The target is a DUF5625 domain-containing protein from Gammaproteobacteria.

Target sequence: MVILPMLIGGCAGKAPPAYGDGFPVVKPIDLVHSGATVEARFELPLRETGDPGPSTFLIGFRSGGPRKRPDLKPGDEDFLEEAELPLRVQLWKQNGGEETPVVLHELNRDLPAVWQGTRYQQAKSDVFPYRSAVGADSNSLVKAGKYDMSMAYMEYEVASAESKDLTPGKYRLKVTNLQDNPQIAHLSFELLVANYNVK

Starting nanobody, numbered sequentially rather than by an antibody scheme: QVQLQESGGGLVQPGGSLRLSCAASGSTFNLLRMGWYRQTPGNQRELVATISSDGRISYADSLKGRFTISRENAENTVYLQMNSLKPEDTAIYYCKYVVFDPRGIAVRYWGQGTQVTVSS

Here is the predicted structure of the unmutated complex.
Amino acid sequence: MVILPMLIGGCAGKAPPAYGDGFPVVKPIDLVHSGATVEARFELPLRETGDPGPSTFLIGFRSGGPRKRPDLKPGDEDFLEEAELPLRVQLWKQNGGEETPVVLHELNRDLPAVWQGTRYQQAKSDVFPYRSAVGADSNSLVKAGKYDMSMAYMEYEVASAESKDLTPGKYRLKVTNLQDNPQIAHLSFELLVANYNVK
Amino acid sequence: QVQLQESGGGLVQPGGSLRLSCAASGSTFNLLRMGWYRQTPGNQRELVATISSDGRISYADSLKGRFTISRENAENTVYLQMNSLKPEDTAIYYCKYVVFDPRGIAVRYWGQGTQVTVSS
């Protein structure tokens, strides 16, 4: 695929490869320019009798780079983990010609952190100004051919789609960057919709 | 839970040195990163230095060369060696540990802070 402008900017800005749609979702996302939008479509399959229903999954992004990440500047991780980086995240279940919004969850940042992530709450709006570093399930990403083994990834959760709010079927996701963030223009980002790496 | 113990702060003359330490007790499985931050009255905390679980070190540009971050792997202890101290280094210094919880979400722990005062 011809993604040429980022390659001209030297090694630090190497554009990620384009992957197809479908879960797990990995698609380029522009976190630098306000108004940039990415859409994704995926299907959650019907489970056989005795299997649990759809799994809780994260909606967020990852940044990949060469191992040891020589592309990082001082403060990059703190910015990605702590700063406001407001994203609009909208998820719909598609039912024939109609769409129903899916309830998303976010970490309650007003409470002390606890084990098991029990401090999640229903999102107050479709705008998510914060995110947390997270481990995505690399096995499912590798199986889908959406994980470059030569890269080191930093992965971040913006929102959580909880299994109790999910049913099998087709979904549409739209993520919009709401802020100019020139301080991270040297990094490459991909939208990430994936299972958690349960530990 | 992780509990952090900071030590090594105090009063020092300009040009002097201090070594801060921060030891973690409790469970620190899946440690991601450790770091030092500082804060003066009326200002936000600012980054001083970080060290990741894989050994990658990062410094604030203005402090590079005077401060050195290091860790003792077996003890989950992070150090900040501060040399050639100046009055503008006067601040409360905080350590921060970042670990993954069982769901794989980063959890941040802060120390209570240790005062460093550089004055003649």

All structures and binding effects here are predictions from modelled interfaces, not measurements.

The first round is N30Q, which leaves predicted binding about the same. N30 in the binder's CDR1 only brushes target K199, and the slightly longer glutamine finds no steady partner. Elsewhere, binder P102 loses its packing on target W115 and binder R103 its hydrogen bond to target S160, at no apparent cost. The starting sequence remains the working design.

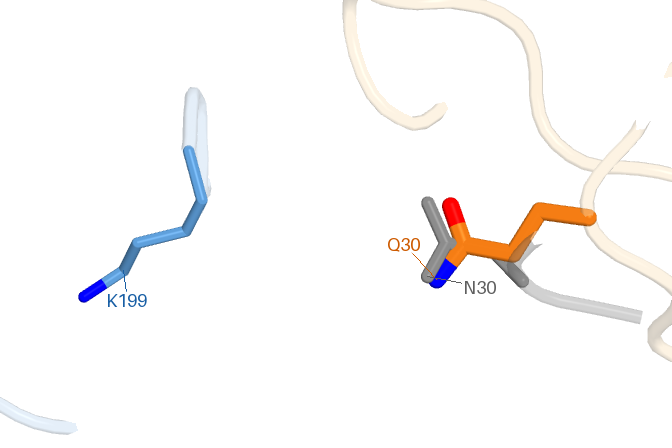
N30Q near target K199, with the old side chain in gray, the new one in orange and target residues in blue. Here and below, any dashes link polar atoms that lie close in one sampled model; the text follows the consensus of the predictions, so the two can differ.

When introduced into this binder, R33Y impairs predicted binding. R33 in CDR1 packs against target E77 and forms salt bridges with E77 and E81, both on an acidic helix. The tyrosine variant cannot be placed on the target with confidence, so its contacts are unknown. The likely problem is that a neutral ring cannot replace arginine's charge pairing. R33 stays.

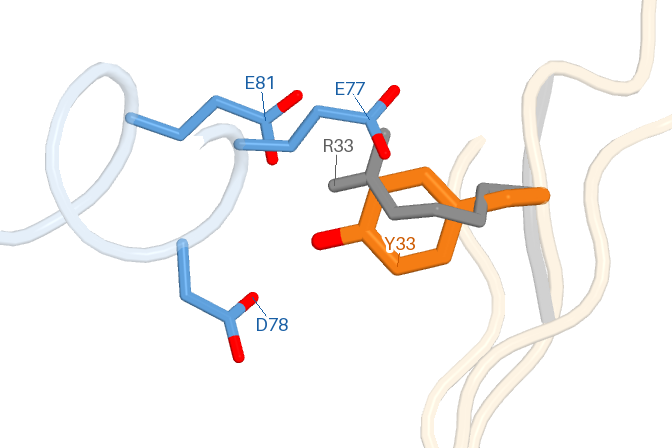
R33Y laid onto the earlier design's pose, with target E77, D78 and E81.

Let's talk about R56Q. It is predicted to hurt binding. R56 in CDR2 reaches the same helix through a salt bridge with target E77. Glutamine is polar but shorter and uncharged, and the variant has no reliable bound model. Together with the previous round, this suggests that E77 favors positively charged partners, and the working design keeps its arginine.

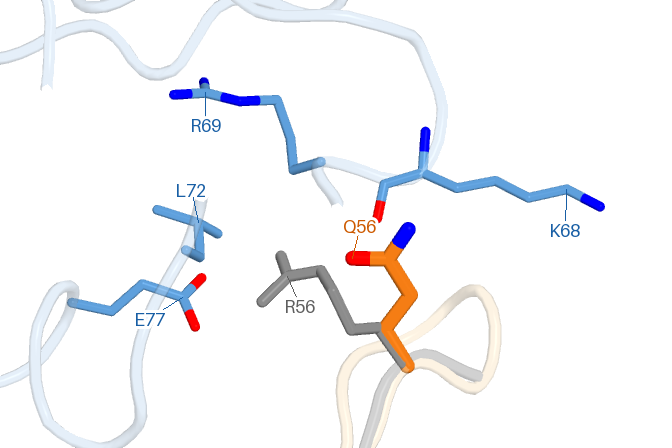
R56Q laid onto the earlier design's pose, with target K68, R69, L72 and E77.

V99T makes the binder bind worse in the prediction. V99 in CDR3 only grazes target W115, and threonine keeps its shape while replacing a methyl with a hydroxyl, yet the binding mode becomes uncertain. So light a contact does not explain the result, though the valine's hydrophobicity may help organize the loop. The mutation is dropped.

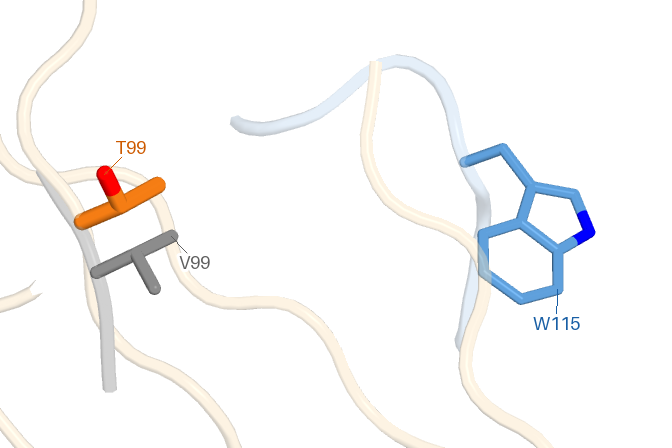
V99T beside target W115.

Putting F29H into the binder improves predicted binding. F29 in CDR1 packs on target W115, whereas the more polar histidine has no steady target contact. Binder R33 gains a salt bridge with target D78, while binder R103 gives up its contacts with target S160, E162 and Y196. The benefit may therefore be indirect, coming from a better fit against the acidic helix. F29H joins the working design.

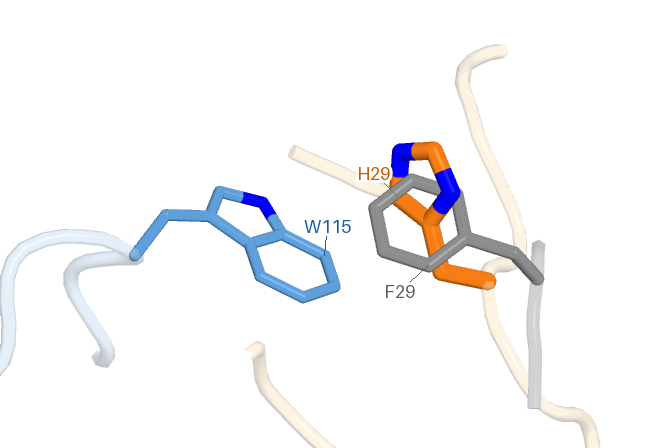
F29H beside target W115.

Next is Y59K, which is predicted to hurt binding badly. Y59 in CDR2 makes only glancing contact with target P74, and lysine makes no lasting contact. Binder I105 picks up packing on target Y196, but binder R33 and K96 both lose their salt bridges to target D78, and binder L47 comes off P74. The tyrosine may support the binder surface facing this region, so that replacing it disturbs other contacts. Y59 is retained.

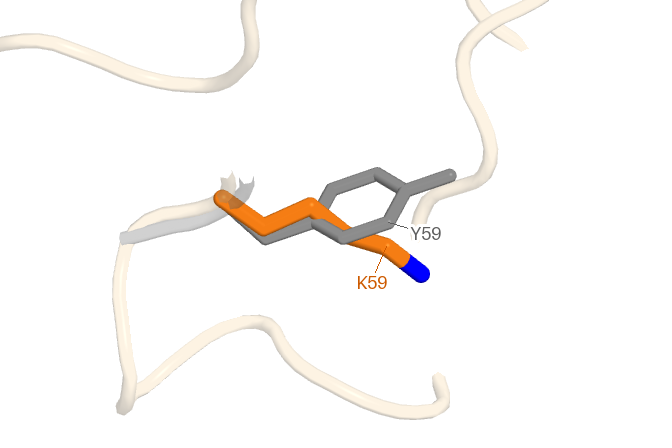
Y59K, with the old binder laid onto the new pose and no target residue close enough to draw.

Y59M and A106F together make predicted binding far worse. Methionine replaces the tyrosine near target P74. A106 in CDR3 packs on target A133 and shares a backbone-to-backbone hydrogen bond with it, a close approach that a phenyl ring could obstruct. With no trustworthy model of the complex and both mutations made at once, the loss cannot be assigned to either, and neither is kept.

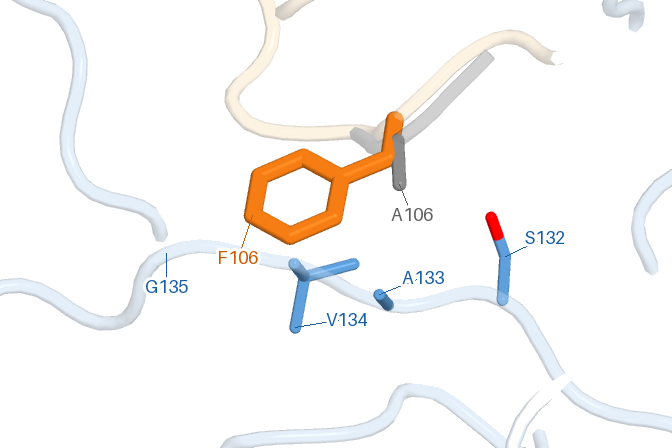
A106F with target S132, A133, V134 and G135.

In the working design, K96H severely impairs predicted binding. K96, at the base of CDR3, forms salt bridges with target D78 and E82. Histidine is shorter and mostly uncharged at neutral pH, so it probably cannot serve these carboxylates as lysine does. The variant settles into no convincing position, and the lysine stays.

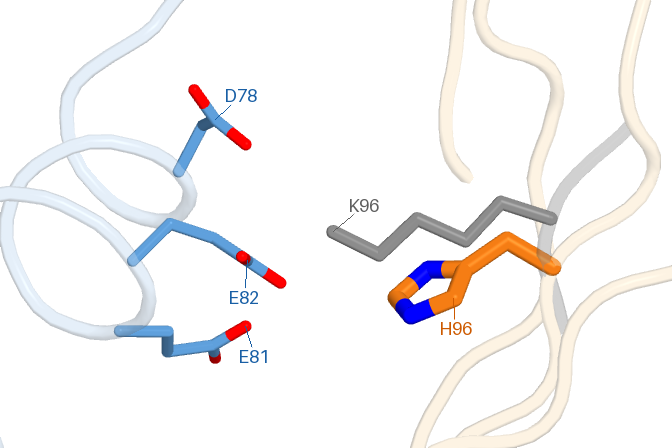
K96H facing target D78, E81 and E82.

Now for D101Y with Y109K. The pair is predicted to hurt binding greatly. Both positions are in CDR3, where D101 packs on target W115 and Y109 lightly touches target A113 and W115. The mutations remove a negative charge, add a positive one and relocate an aromatic ring, all near the same target patch. The resulting complex is too uncertain to interpret, the individual effects are not separable, and both are discarded.

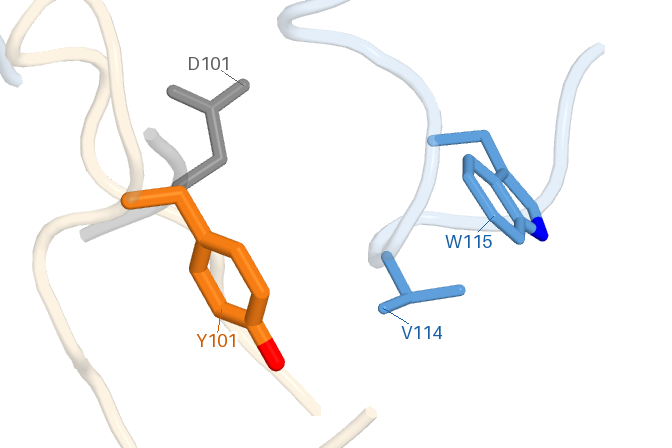
D101Y near target V114 and W115.

H29S makes the binder a much worse predicted partner for the target. H29 has no steady target contact to lose, yet the serine variant cannot be docked with confidence. Direct contacts do not account for this. Since both phenylalanine and histidine give a defined complex, a ring here may help hold CDR1 in shape, with histidine the better fit. H29 remains.

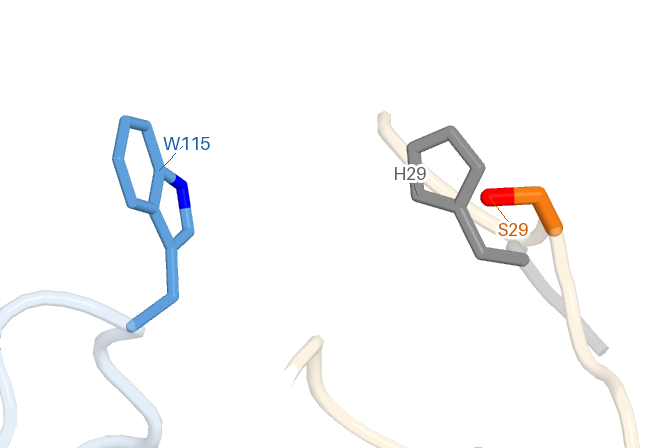
H29S near target W115.

Introduced on its own, A106T sharply impairs predicted binding. Alanine lies against target A133 where the backbones hydrogen bond, and threonine adds a branch right next to the main chain. No dependable bound structure emerges. Crowding is a reasonable inference that would also fit the earlier variant containing A106F, so the working design keeps alanine.

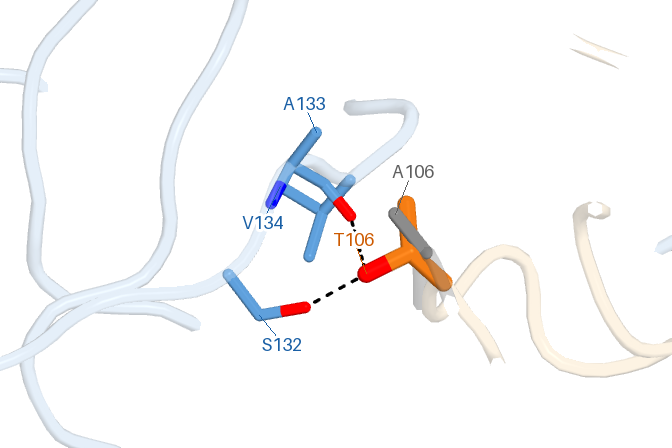
A106T with target S132, A133 and V134.

Let's look at D54S with G104E. Together they are predicted to hurt binding heavily. D54 in CDR2 just reaches target K68, while G104 in CDR3 forms a backbone hydrogen bond with target G135. Serine removes a charge near the lysine, and glutamate adds bulk and charge where glycine allows a close approach. Either could matter, and the variant's placement is too doubtful to say more. Neither is carried forward.

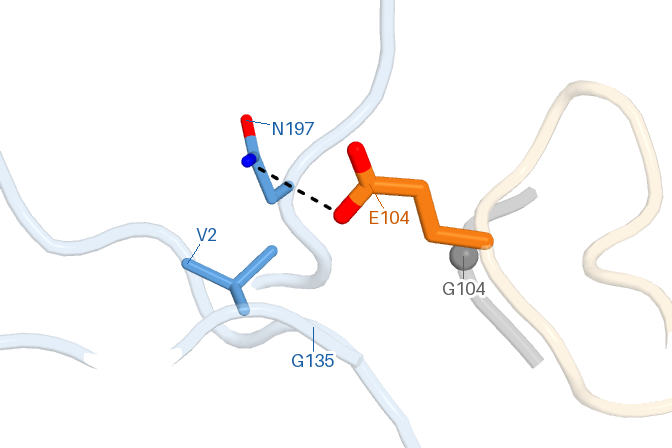
G104E with target V2, G135 and N197.

D101S makes predicted binding far worse. The binder's aspartate rests on target W115, and the smaller, neutral serine leaves the binding mode unresolved. Variants with a larger and a smaller residue here have now both fared poorly, although the tyrosine came with another mutation. Perhaps the carboxylate helps shape the CDR3 turn. D101 stays.

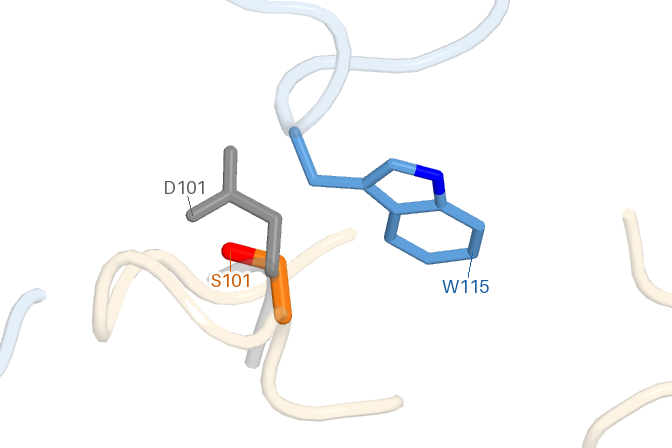
D101S beside target W115.

Adding Y109I to the working design impairs predicted binding. Tyrosine only skims target A113 and W115, whereas isoleucine packs properly on A113. Packing also appears between binder I105 and target Y196 and between binder R108 and target R109, and binder L47 shifts from target P74 to D78. However, binder R33 and K96 lose their salt bridges to D78, as they do with Y59K. The extra packing apparently does not make up for them, and the mutation is dropped.

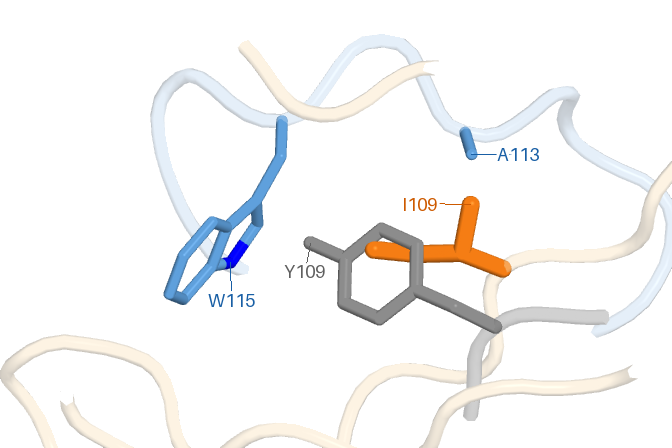
Y109I with target A113 and W115.

Consider S58D with P102L. The combination is predicted to help binding. In CDR2, S58 hardly meets target P74, while aspartate packs against it, despite bringing a negative charge near target E77. Binder R56 also gains packing on target R69. In CDR3, neither proline nor leucine at 102 has a steady target contact, so any effect there may come through loop conformation. Neither mutation can be credited alone, and both enter the working design.

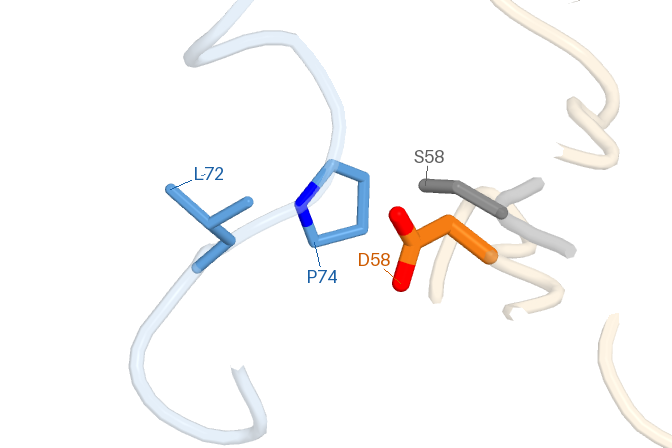
S58D with target L72 and P74.

R103Y makes the binder bind better in the prediction. By this point R103 in CDR3 packs on target Y120 but no longer has its original salt bridge to target E162. Tyrosine makes no steady target contact, so the contacts do not explain the gain. One possibility is that removing an unpaired charge suits the loop. R103Y is carried forward.

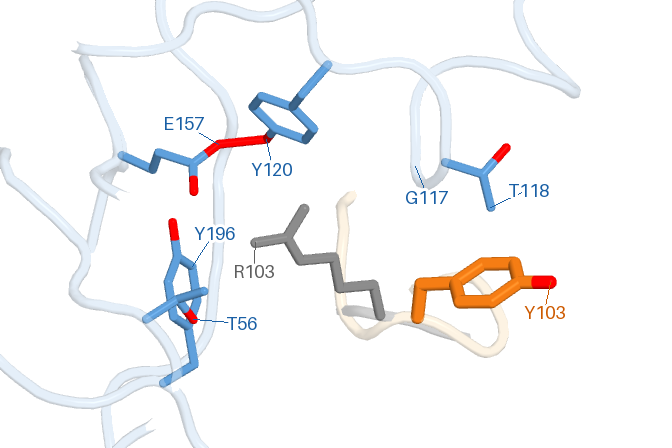
R103Y with target T56, G117, T118, Y120, E157 and Y196.

When introduced here, D54P impairs predicted binding. The aspartate's faint contact with target K68 disappears, and at a distance binder Q1 loses its packing on target V114. Proline removes a charge and restricts the CDR2 backbone, either of which might shift how the binder sits. Lost charge would also fit the earlier variant containing D54S. The working design keeps D54.

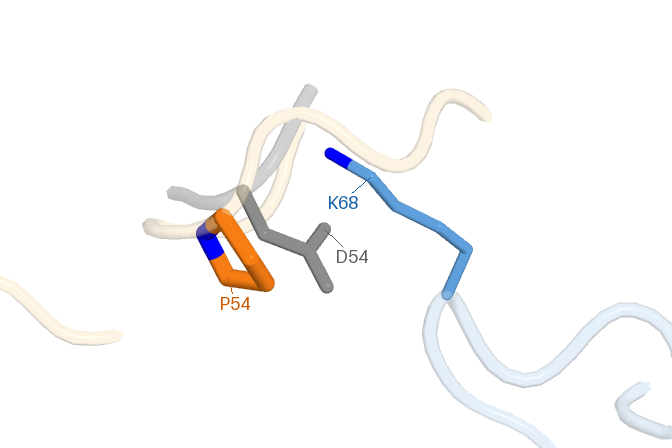
D54P near target K68.

Let's talk about K96R with Y103F. They are predicted to hurt binding a great deal. Arginine preserves the lysine's salt bridges to target D78 and E82, and phenylalanine, lacking tyrosine's hydroxyl, comes into slight contact with target R119 and Y196. Binder R33, though, loses its salt bridge to D78. The bulkier arginine may displace it, but the phenylalanine could also be responsible. Neither mutation is kept.

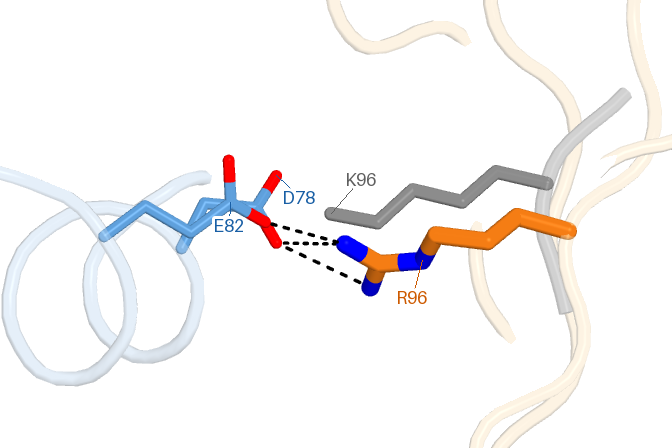
K96R facing target D78 and E82.

The best design overall carries F29H, S58D, P102L and R103Y. It has a confidently modelled interface and is predicted to bind far better than the starting nanobody.

Final sequence: QVQLQESGGGLVQPGGSLRLSCAASGSTHNLLRMGWYRQTPGNQRELVATISSDGRIDYADSLKGRFTISRENAENTVYLQMNSLKPEDTAIYYCKYVVFDLYGIAVRYWGQGTQVTVSS

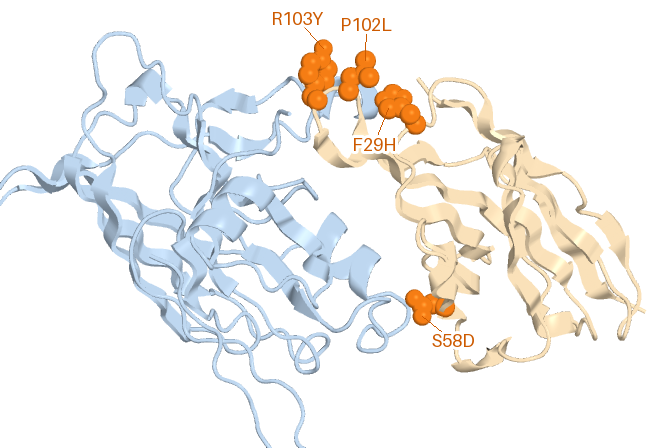
The whole final complex, with the target in pale blue, the binder in pale orange and side chains that differ from the start as orange spheres.

Above all, the predictions favor positive side chains facing the target's acidic helix. Binder R33 pairs with target E77, D78 and E81, binder R56 with E77, K96 with D78 and E82, and R108 with E82, while framework Y37 hydrogen bonds to D78. Arginine is favored at 33 and 56 and lysine at 96. Neutral replacements there all fare worse, as does every variant seen to lose salt bridges to D78.

Along the target's A133 to G135 loop, the predictions favor a small residue at binder 106, where alanine sits with the backbones hydrogen bonded. Hydrophobic CDR3 side chains supply the surrounding packing, with F100 on target V134, I105 on G117 and V107 on A113. Glycine at 104 is the cautious choice, though it was only replaced as part of a pair.

Around the edges, the favored binder residues are histidine at 29, tyrosine at 103, and aspartate at 58 together with leucine at 102. Binder D54, Y59, V99, D101 and Y109 are best left in place, even though most barely reach the target. The changes to avoid are removing positive charge opposite the helix, adding bulk at 106, shrinking 29 to serine, and gaining peripheral packing at the expense of the salt bridges to target D78.